The binder covered a largely helical, arginine-rich surface of an HTH arsR-type domain-containing protein from Nitrososphaerota. All structures and binding outcomes here were predicted by a model, and none was measured.

Target sequence: MEELSETVSAQDLLLKLIEREPGIRYRELLRSTGFANGVLTYHLSALERASVIRVDRQQARITRYYPVNVPESESQVLGYIRHEPIREIVSFVLSQDMCTFAEIVEHTGKAPSTISAHLKRLKDAGILSVRYGEYQLYSLANKELIADVLSKYRQTFADKVVDNYVEMLDEL

Starting antibody Fv: VH: EVQLVESGGGLVQPGGSLRLSCAASGFTISDYEMHWVRQAPGKGLEWVAYIDEDDGSTSYADSVKGRFTISADTSKNTAYLQMNSLRAEDTAVYYCARDLGGDNTPGGMAYWGQGTLVTVSS VL: DIQMTQSPSSLSASVGDRVTITCRASQSVYSFLAWYQQKPGKAPKLLIYSASTLQSGVPSRFSGSGSGTDFTLTISSLQPEDFATYYCQQNYNYKYTFGQGTKVEIK

A model of the two together, with the target as the first chain:
């Protein structure tokens, strides 16, 4: 009786946590619930078998959880923009239509080698496009998708810095 | 093999600045939690700062918040601690540390450097 | 912030003794508690994580127990190499607070 009640309550809690933060890591579910690994794994497996969550196991050390109603196109973008420095780059490129490497470095204040690595990740992922000419010009491959994801999942970036970027996008 | 090597410690006057480096080898720092932990002479351990390069999140002890900034450069596989407005009470050996590395083993600092001494004195 | 309080601050014991060190958190940290050993002039060494899981290479005479707010490190039969300072540390809330330490001295 109590064990069955705890099972239903646990899965409801996990689903709420995953819905509040699509792409939440296993470690955050451990911390948020305080469950032992065996208990957490059992309930997440049950939710996955029930097809109410989708599990991303692409990284060997990181497992991420999504509600099934989050399209893969959105979850792919979320996987990159949850990283605050990358989110800052993407937000800047969105606001400028096109920018040079130098403009991105100036805006972010980060080391050029760090920006170069992030831009390569974003280009290889298909989030950024590069136009070649006298200078390399960066733009978003799908501006509408990025703007929608930043707006729709604004709550998952809950701190003052994230809220400021979302407010700026709303003004665009 | 996992190795962490701190550098950049030294003598600095109150109000001064110093940047510590933690060069990592045997792993990619963006896959792990990286920490700075300090120990004043004859005192206990004090956690200073945390960074996770995967999501860019940071956290600081209240005693250093607003004065210290943790960062990392993934292309150099190096974490940094920028220390500004230094005070005598910041005098300590500064260690960098890495976690166990699995989502199912959060938070244990399994790997440590040998430390670098920071002395804040007139 | 979560404060971690160790007891005792120091103790003296003989080789072969059972040694118990306690750690209390100011609020629940569930099982997100680690124990470290530090010898003079050395970096700390992780002994126990997740309250009770022994780190690889740590002798089985070390054990951890507890959850929530009250935690215990036990050395079942003290050895000469166990002379050190021991720290607990919560890792629940991304504020990785250490206890003040417990110095274990051999009589």
């Amino acid at each position: 009786m109590e064990e069955l009640s705890e099972t239903v309550s646990a899965q409801d809690l996990l689903l709420k946590l995953i819905e509040r933060e699509p792409g939440i890591r296993y470690r955050e579910l451990l911390r948020s619930t305080g469950f032992a690994n065996g208990v957490l794994t059992y309930h997440l497996s049950a939710l996955e078998r029930a097809s109410v969550i989708r599990v991303d196991r692409q990284q060997a050390r990181i497992t991420r959880y999504y509600p099934v109603n989050v399209p893969e196109s959105e979850s792919q973008v979320l996987g990159y923009i949850r990283h605050e420095p990358i989110r800052e780059i993407v937000s800047f490129v969105l606001s400028q239509d096109m920018c040079t490497f130098a403009e991105i470095v100036e805006h972010t204040g980060k080391a050029p080698s760090t920006i170069s690595a992030h831009l390569k990740r974003l280009k290889d992922a298909g989030i950024l496009s590069v136009r070649y000419g006298e200078y390399q010009l960066y733009s978003l491959a799908n501006k509408e998708l990025i703007a929608d994801v930043l707006s729709k999942y604004r709550q998952t970036f809950a701190d003052k810095v994230v809220d400021n970027y979302v407010e700026m996008l709303d003004e665009l | 093999e996992v190795q962490l090597v701190e550098s950049g410690g030294g003598l600095v006057q109150p109000g001064g600045s110093l940047r510590l480096s933690c060069a990592a080898s045997g792993f990619t720092i963006s896959d792990y939690e990286m920490h700075w932990v300090r120990q004043a002479p004859g005192k206990g351990l004090e956690w200073v700062a945390y960074i996770d390069e995967d999501d860019g999140s940071t956290s600081y002890a209240d005693s250093v918040k607003g004065r210290f900034t943790i960062s990392a450069d993934t292309s150099k596989n190096t974490a940094y601690l920028q220390m500004n407005s230094l005070r005598a009470e910041d005098t300590a050996v500064y260690y960098c540390a890495r976690d166990l590395g699995g989502d199912n083993t959060p938070g244990g600092m399994a790997y440590w450097g040998q430390g670098t001494l920071v002395t804040v004195s007139s | 912030d979560i404060q971690m309080t160790q007891s005792p601050s120091s103790l003296s014991a003989s080789v072969g003794d059972r040694v118990t060190i306690t750690c209390r958190a100011s609020q629940s940290v569930y099982s997100f508690l680690a124990w470290y050993q530090q010898k003079p002039g050395k970096a700390p060494k992780l002994l126990i994580y997740s309250a009770s899981t022994l780190q690889s290479g740590v002798p089985s005479r070390f054990s951890g127990s507890g959850s929530g707010t009250d935690f215990t490190l036990t050395i079942s039969s003290l050895q000469p190499e166990d002379f050190a300072t021991y720290y607990c540390q919560q890792n629940y809330n991304y504020k990785y607070t250490f206890g003040q330490g417990t110095k274990v001295e051999i009589k």

Numbering is sequential along each chain. Binder residues are marked heavy or light, and unmarked residues belong to the target. At the start, acidic heavy-chain side chains paired with R25, R27, R31 and R64, while light-chain aromatics gathered around R31. Each variant was built on the parent sequence, the best design up to that point, and its mutations were carried forward only if it ranked higher.

## Variant 1

In the presence of heavy N104Y, light Y30N and light Y96Q, predicted binding appeared greatly diminished. Heavy N104 had rested against Y26, light Y30 had covered G34, and light Y96 had hydrogen-bonded to R31. The variant could not be placed reliably on the target, so the cause stayed unclear.

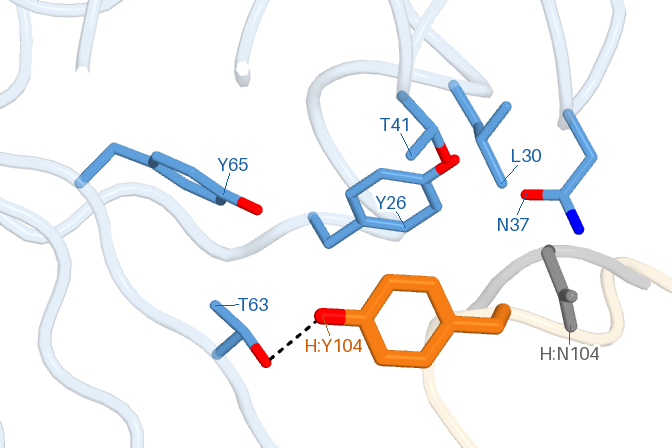
Heavy N104Y near Y26, L30 and N37, with the old side chain gray, the new one orange and target residues blue. In every panel, a dashed line is a polar contact in that particular model; the text goes by what most predictions agree on, which may be fewer bonds.

## Variant 2

The variant with heavy D54T, heavy D103T and light F32L underperformed the parent sequence in modelled binding. The pose shifted, and both threonines gave up salt bridges to R25. Heavy T54 hydrogen-bonded to it instead, while heavy T103 moved to R61 and T63. Light L32 kept the old contacts. Losing the heavy 103 charge beside R25 and R27 may have contributed.

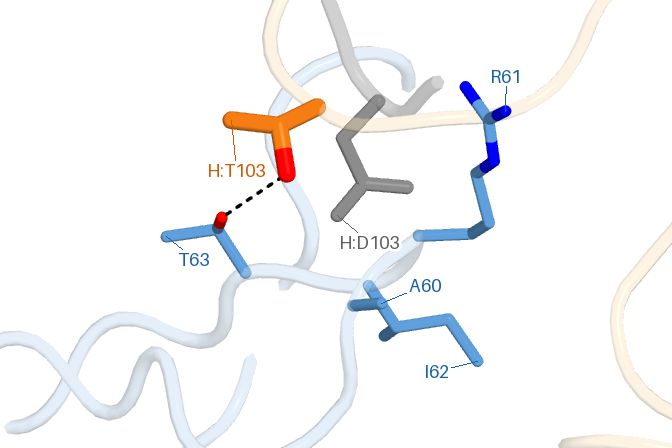
Heavy D103T near R61, I62 and T63, with the old binder laid onto the new pose.

## Variant 3

Engineered into the parent sequence, heavy E33D and light F32D loosened predicted binding. In a shifted pose, the shorter heavy D33 still paired with R27 but no longer with R31. Light D32 traded packing against L30 and R31 for a hydrogen bond to N37, suggesting that a small acid was a poor cover for that patch.

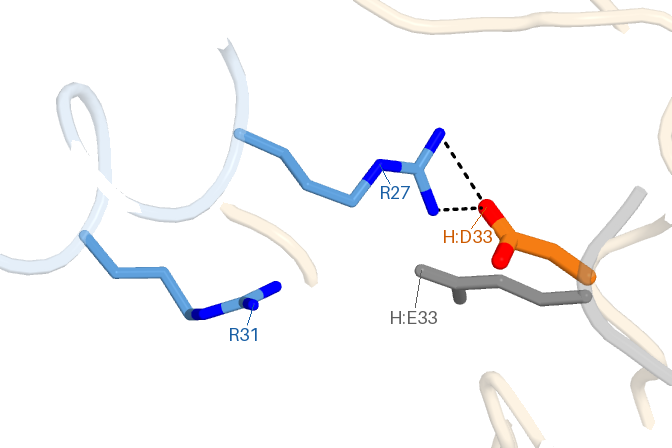
Heavy E33D beside R27 and R31.

## Variant 4

With heavy D54Y, heavy D55T and heavy S57D, the binder was predicted to rank above the parent sequence, and it became the new parent. As the pose shifted, heavy Y54 gave up the salt bridges to R25 and R64, hydrogen-bonded to Q59 and lay against Q59, I62 and R121. Heavy T55 exchanged a backbone bond to E84 for packing against H83, and heavy D57 hydrogen-bonded to H83 from a previously idle position. Heavy E53 also gained a salt bridge to R121. Together, these contacts apparently outweighed the lost charge pairs.

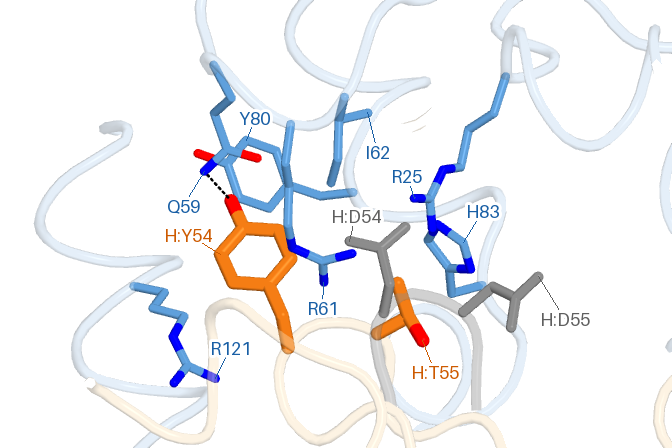
Heavy D54Y and heavy D55T among Q59, I62, H83 and R121.

## Variant 5

The variant carrying heavy D57S, light Y92F and light Y94H seemed, in the model, to bind far less strongly than the parent sequence. Heavy D57 had hydrogen-bonded to H83, both tyrosines to R31, and light Y94 also to E28. Disturbing those bonds may have been costly, but no dependable structure emerged to confirm it.

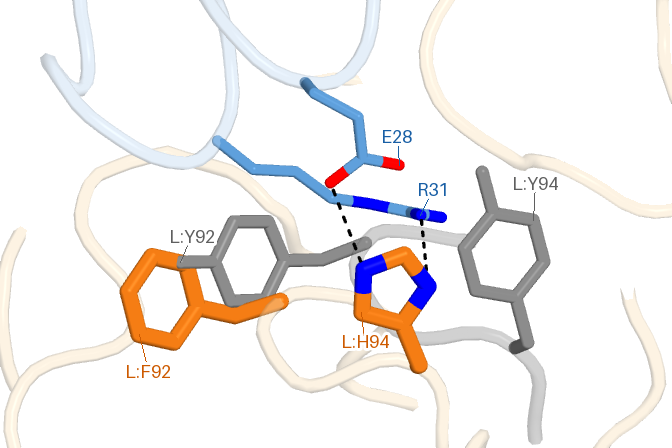
Light Y94H and light Y92F beside E28 and R31.

## Variant 6

Judged against the parent sequence, the variant with heavy E53R and light F32W had a much looser predicted hold. Heavy R53 lost the salt bridge to R121 and only grazed that helix, whereas light W32 retained contact with L30 and R31. Placing a positive charge near R121 was the likelier problem.

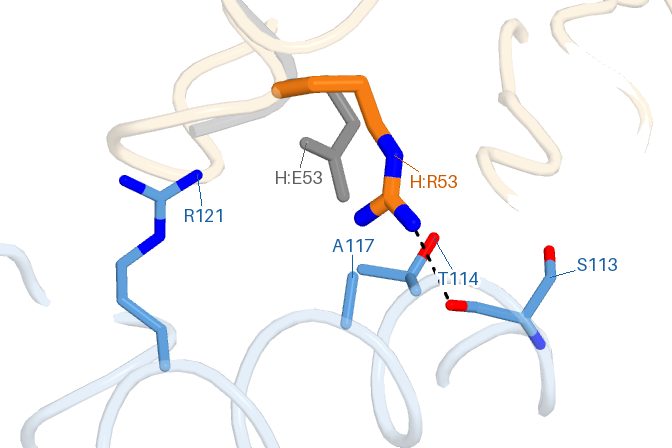
Heavy E53R near S113, T114, A117 and R121.

## Variant 7

In the presence of heavy G102S and light Y92R, computed binding appeared enhanced, and both mutations were kept. Heavy S102 preserved the backbone hydrogen bond to R27. Light R92 retained the hydrogen bonds to R31 without the ring's packing, and light Y30 gained contact with T33. These modest differences did not clearly explain the gain.

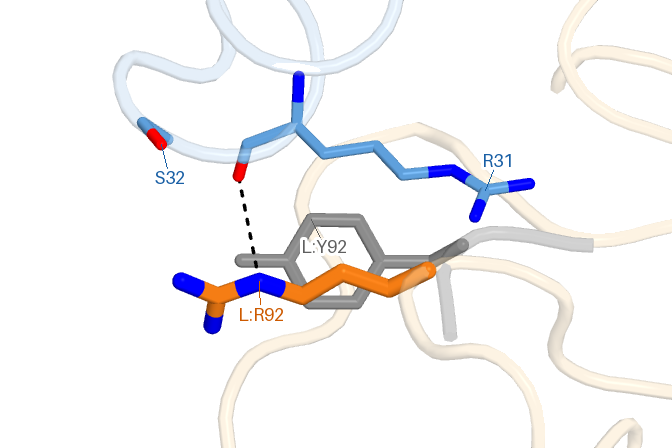
Light Y92R beside R31 and S32.

## Variant 8

The variant with heavy N104I, light F32L and light N91Y outperformed the parent sequence in predicted binding and replaced it. Heavy I104 kept the contacts with Y26 and N37, and light Y91 kept the backbone bond to R31. Light L32 touched R31 but no longer L30, while heavy P106 settled against R27. A nonpolar isoleucine may have suited the Y26 ring better than an amide, though its effect was not isolated.

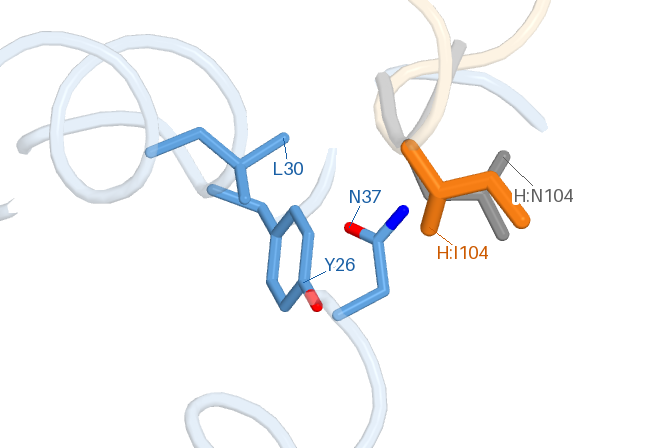
Heavy N104I beside Y26, L30 and N37.

## Variant 9

Introduced into the parent sequence, heavy D57S, heavy S102E and heavy I104N sharply loosened modelled binding. Heavy S57 still hydrogen-bonded to H83 but stopped packing against it, and heavy N104 kept the isoleucine's contacts. Heavy E102 formed a salt bridge to R61 as heavy D52 and heavy S30 lost their bonds to it, so the new acid may have merely displaced existing partners.

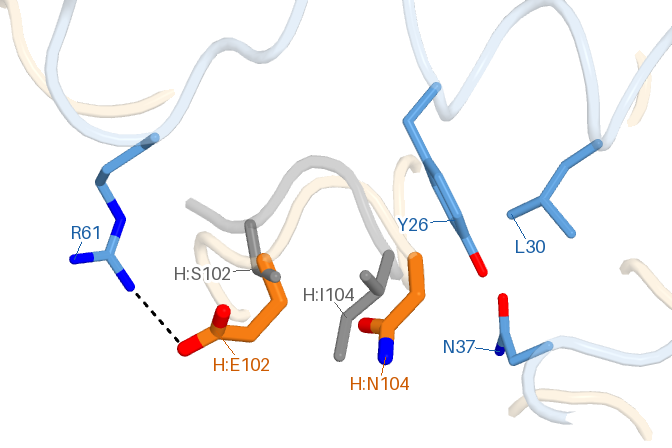
Heavy I104N and heavy S102E near Y26, N37 and R61.

## Variant 10

With heavy G56P, heavy D103E and light Y30I, the binder ranked far below the parent sequence in the prediction, and its placement was uncertain. Heavy D103 had bridged R25 and R27 and bonded to the T63 backbone, a fit that a longer acid might spoil. Proline could also have strained CDR-H2, and the light Y30 ring over T33 and G34 was gone.

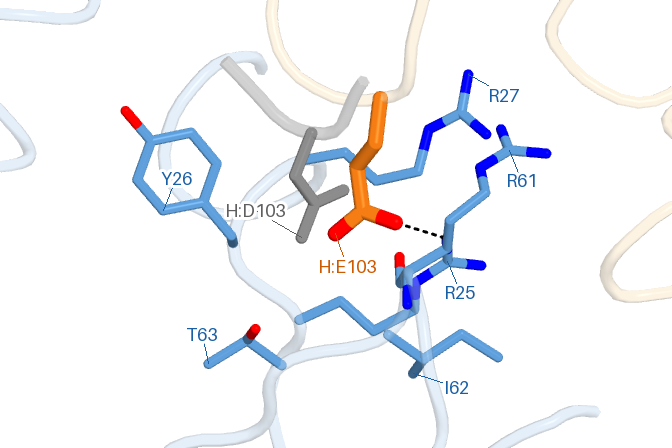
Heavy D103E among R25, Y26, R27, R61 and T63.

## Variant 11

The variant carrying heavy G56D, heavy D57N and light Y94S was predicted to bind much less strongly than the parent sequence. Heavy D56 leaned against P85, but heavy N57 let go of H83. Light S94, presumably too short, lost the hydrogen bonds to E28 and R31. The salt bridge from heavy E53 to R121 also disappeared.

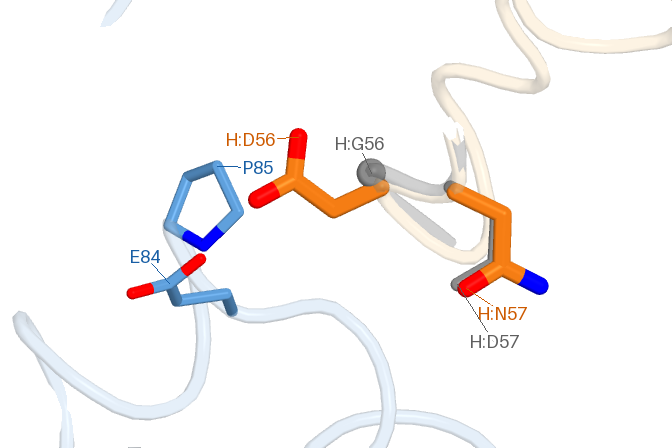
Heavy G56D and heavy D57N near E84 and P85, with the old binder laid onto the new pose.

## Variant 12

Compared with the parent sequence, the variant with heavy D57N, heavy P106S and light L32M had a far looser computed hold. Heavy S106 added a hydrogen bond to R31 and light M32 reached L30, but backbone bonds from heavy I104 to N37 and from light R92 to R31 were lost. Heavy N57 only brushed H83, suggesting that this histidine favored a carboxylate over an amide.

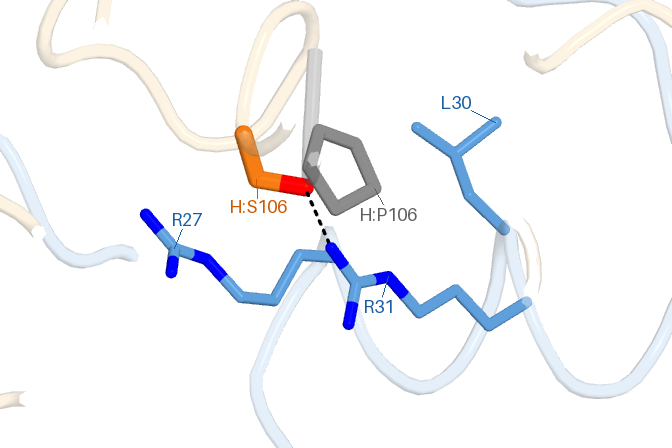
Heavy P106S beside R27, L30 and R31.

## Variant 13

In the presence of heavy Y54T, light Y30R and light Y91F, predicted binding appeared severely diminished. Both light-chain positions kept their contacts, and light R30 added a bond to the T33 backbone. Heavy T54 lost the Q59 hydrogen bond and scarcely reached I62 or R121, making the missing ring the most plausible cause.

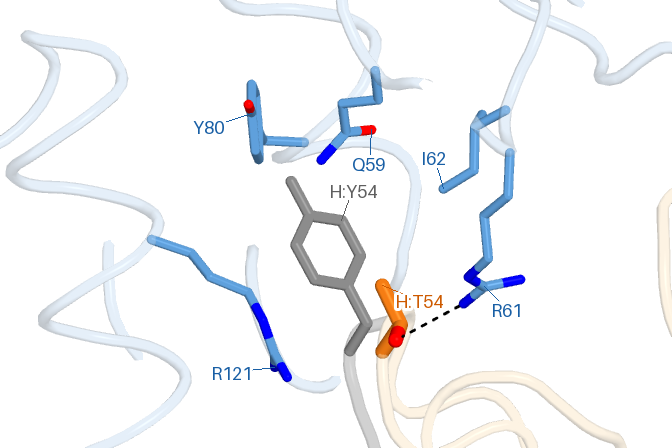
Heavy Y54T near Q59, I62 and R121.

## Variant 14

The variant with heavy E33Q, heavy I104Y and light L32E greatly underperformed the parent sequence in modelled binding. No trustworthy complex was obtained. The mutations neutralized a partner of R27, added bulk where isoleucine had fitted against Y26 and N37, and replaced a nonpolar contact with R31. Any of these could have mattered.

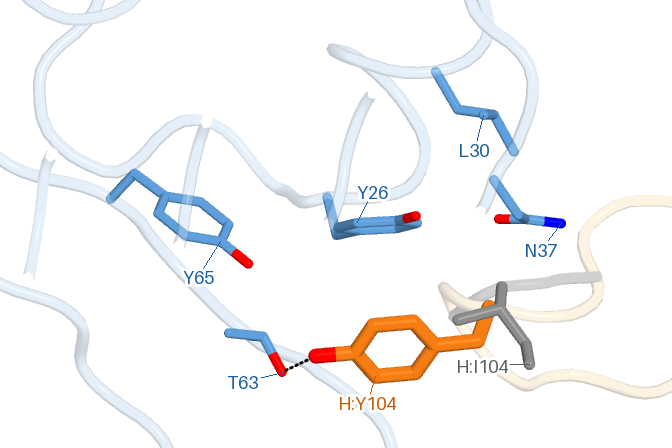
Heavy I104Y near Y26, L30 and N37.

## Variant 15

Built into the parent sequence, heavy D57H, light Y91W and light R92Q drastically loosened predicted binding. The old residues had hydrogen-bonded to H83 and R31, but the new contacts could not be assigned with confidence. Loss of the acid beside H83 and crowding by tryptophan were both possible explanations.

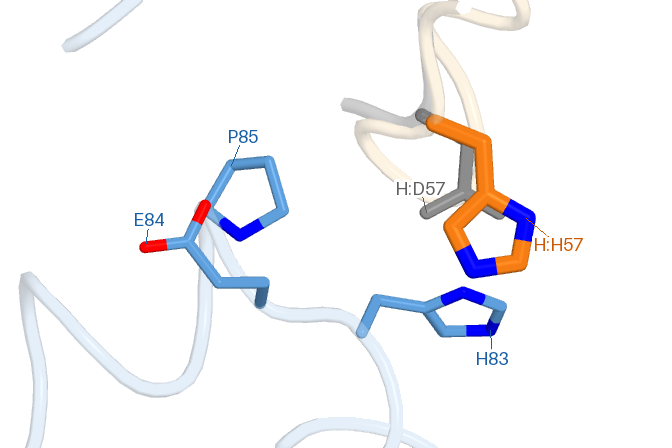
Heavy D57H near H83, E84 and P85, with the variant laid onto the earlier design's pose.

## Variant 16

With heavy Y54F, heavy G56L and heavy G101K, the binder was expected to rank far below the parent sequence. Heavy F54 stayed against Q59 and I62 but, lacking the hydroxyl, lost the Q59 hydrogen bond. Heavy L56 met P85 and H118, while heavy E53 lost its salt bridge to R121. Heavy K101 found no steady partner and may have been repelled by nearby R61.

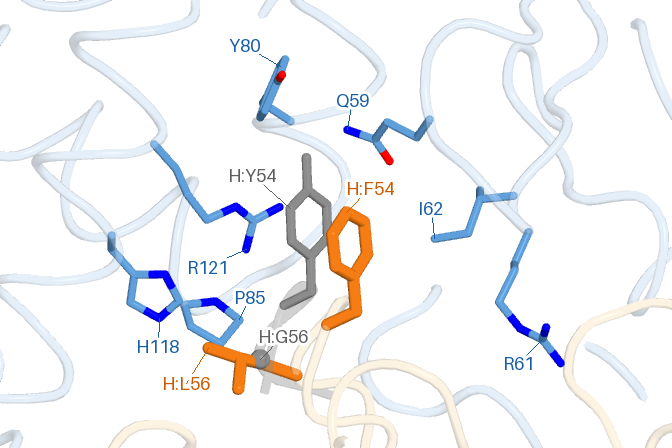
Heavy Y54F and heavy G56L among Q59, I62, P85, H118 and R121.

## Variant 17

The variant carrying heavy T55D and light L32F seemed, in the model, to bind far less strongly than the parent sequence. Heavy D55 gained salt bridges to R25 and R64, and light F32 regained L30. Meanwhile, heavy S30 and heavy S102 lost backbone bonds to R61 and R27, respectively, and heavy D103 left Y26. This exchange did not readily explain so large a drop.

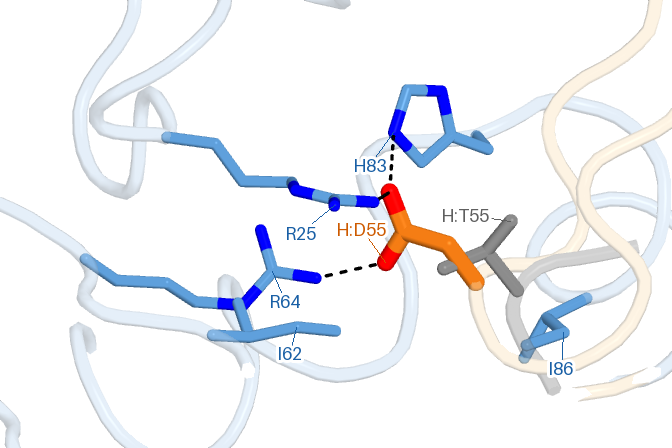
Heavy T55D near R25, R64 and H83.

## The final design

The best design was variant 8, which combined its own mutations with those of variants 4 and 7 and was predicted to bind far better than the start.

Final sequence: VH: EVQLVESGGGLVQPGGSLRLSCAASGFTISDYEMHWVRQAPGKGLEWVAYIDEYTGDTSYADSVKGRFTISADTSKNTAYLQMNSLRAEDTAVYYCARDLGSDITPGGMAYWGQGTLVTVSS VL: DIQMTQSPSSLSASVGDRVTITCRASQSVYSLLAWYQQKPGKAPKLLIYSASTLQSGVPSRFSGSGSGTDFTLTISSLQPEDFATYYCQQYRNYKYTFGQGTKVEIK

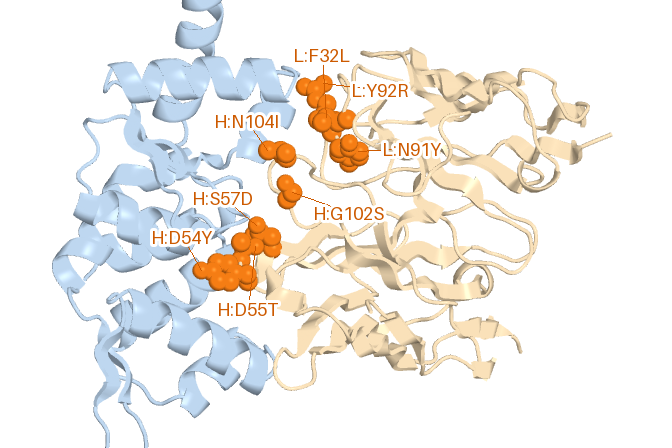
The whole final complex, with the target pale blue, the binder pale orange and side chains that differ from the start as orange spheres.

Because mutations came in groups, preferences at single positions remain inferences. The predictions favored well-placed acids on this basic surface: heavy E33 at R27, heavy D52 at R25 and R61, heavy E53 at R121, and heavy D103 at R25 and R27. They also favored heavy D57 beside H83, as every variant that replaced it fell sharply.

Around those charges, they favored a hydroxyl-bearing ring at heavy 54 for Q59 and I62, threonine at heavy 55, and medium-sized nonpolar side chains at heavy 104 and light 32. R31 was held by the tyrosines at light 94 and light 96 and by the backbone of light 91 and light 92.

The predictions argued against positive charge at heavy 53 or heavy 101, tyrosine at heavy 104, acids at light 32, and replacing the glycine at heavy 56. Extra acids at heavy 55 or heavy 102 formed salt bridges in variants that still ranked far lower, so preserving the existing network was favored over adding charge pairs.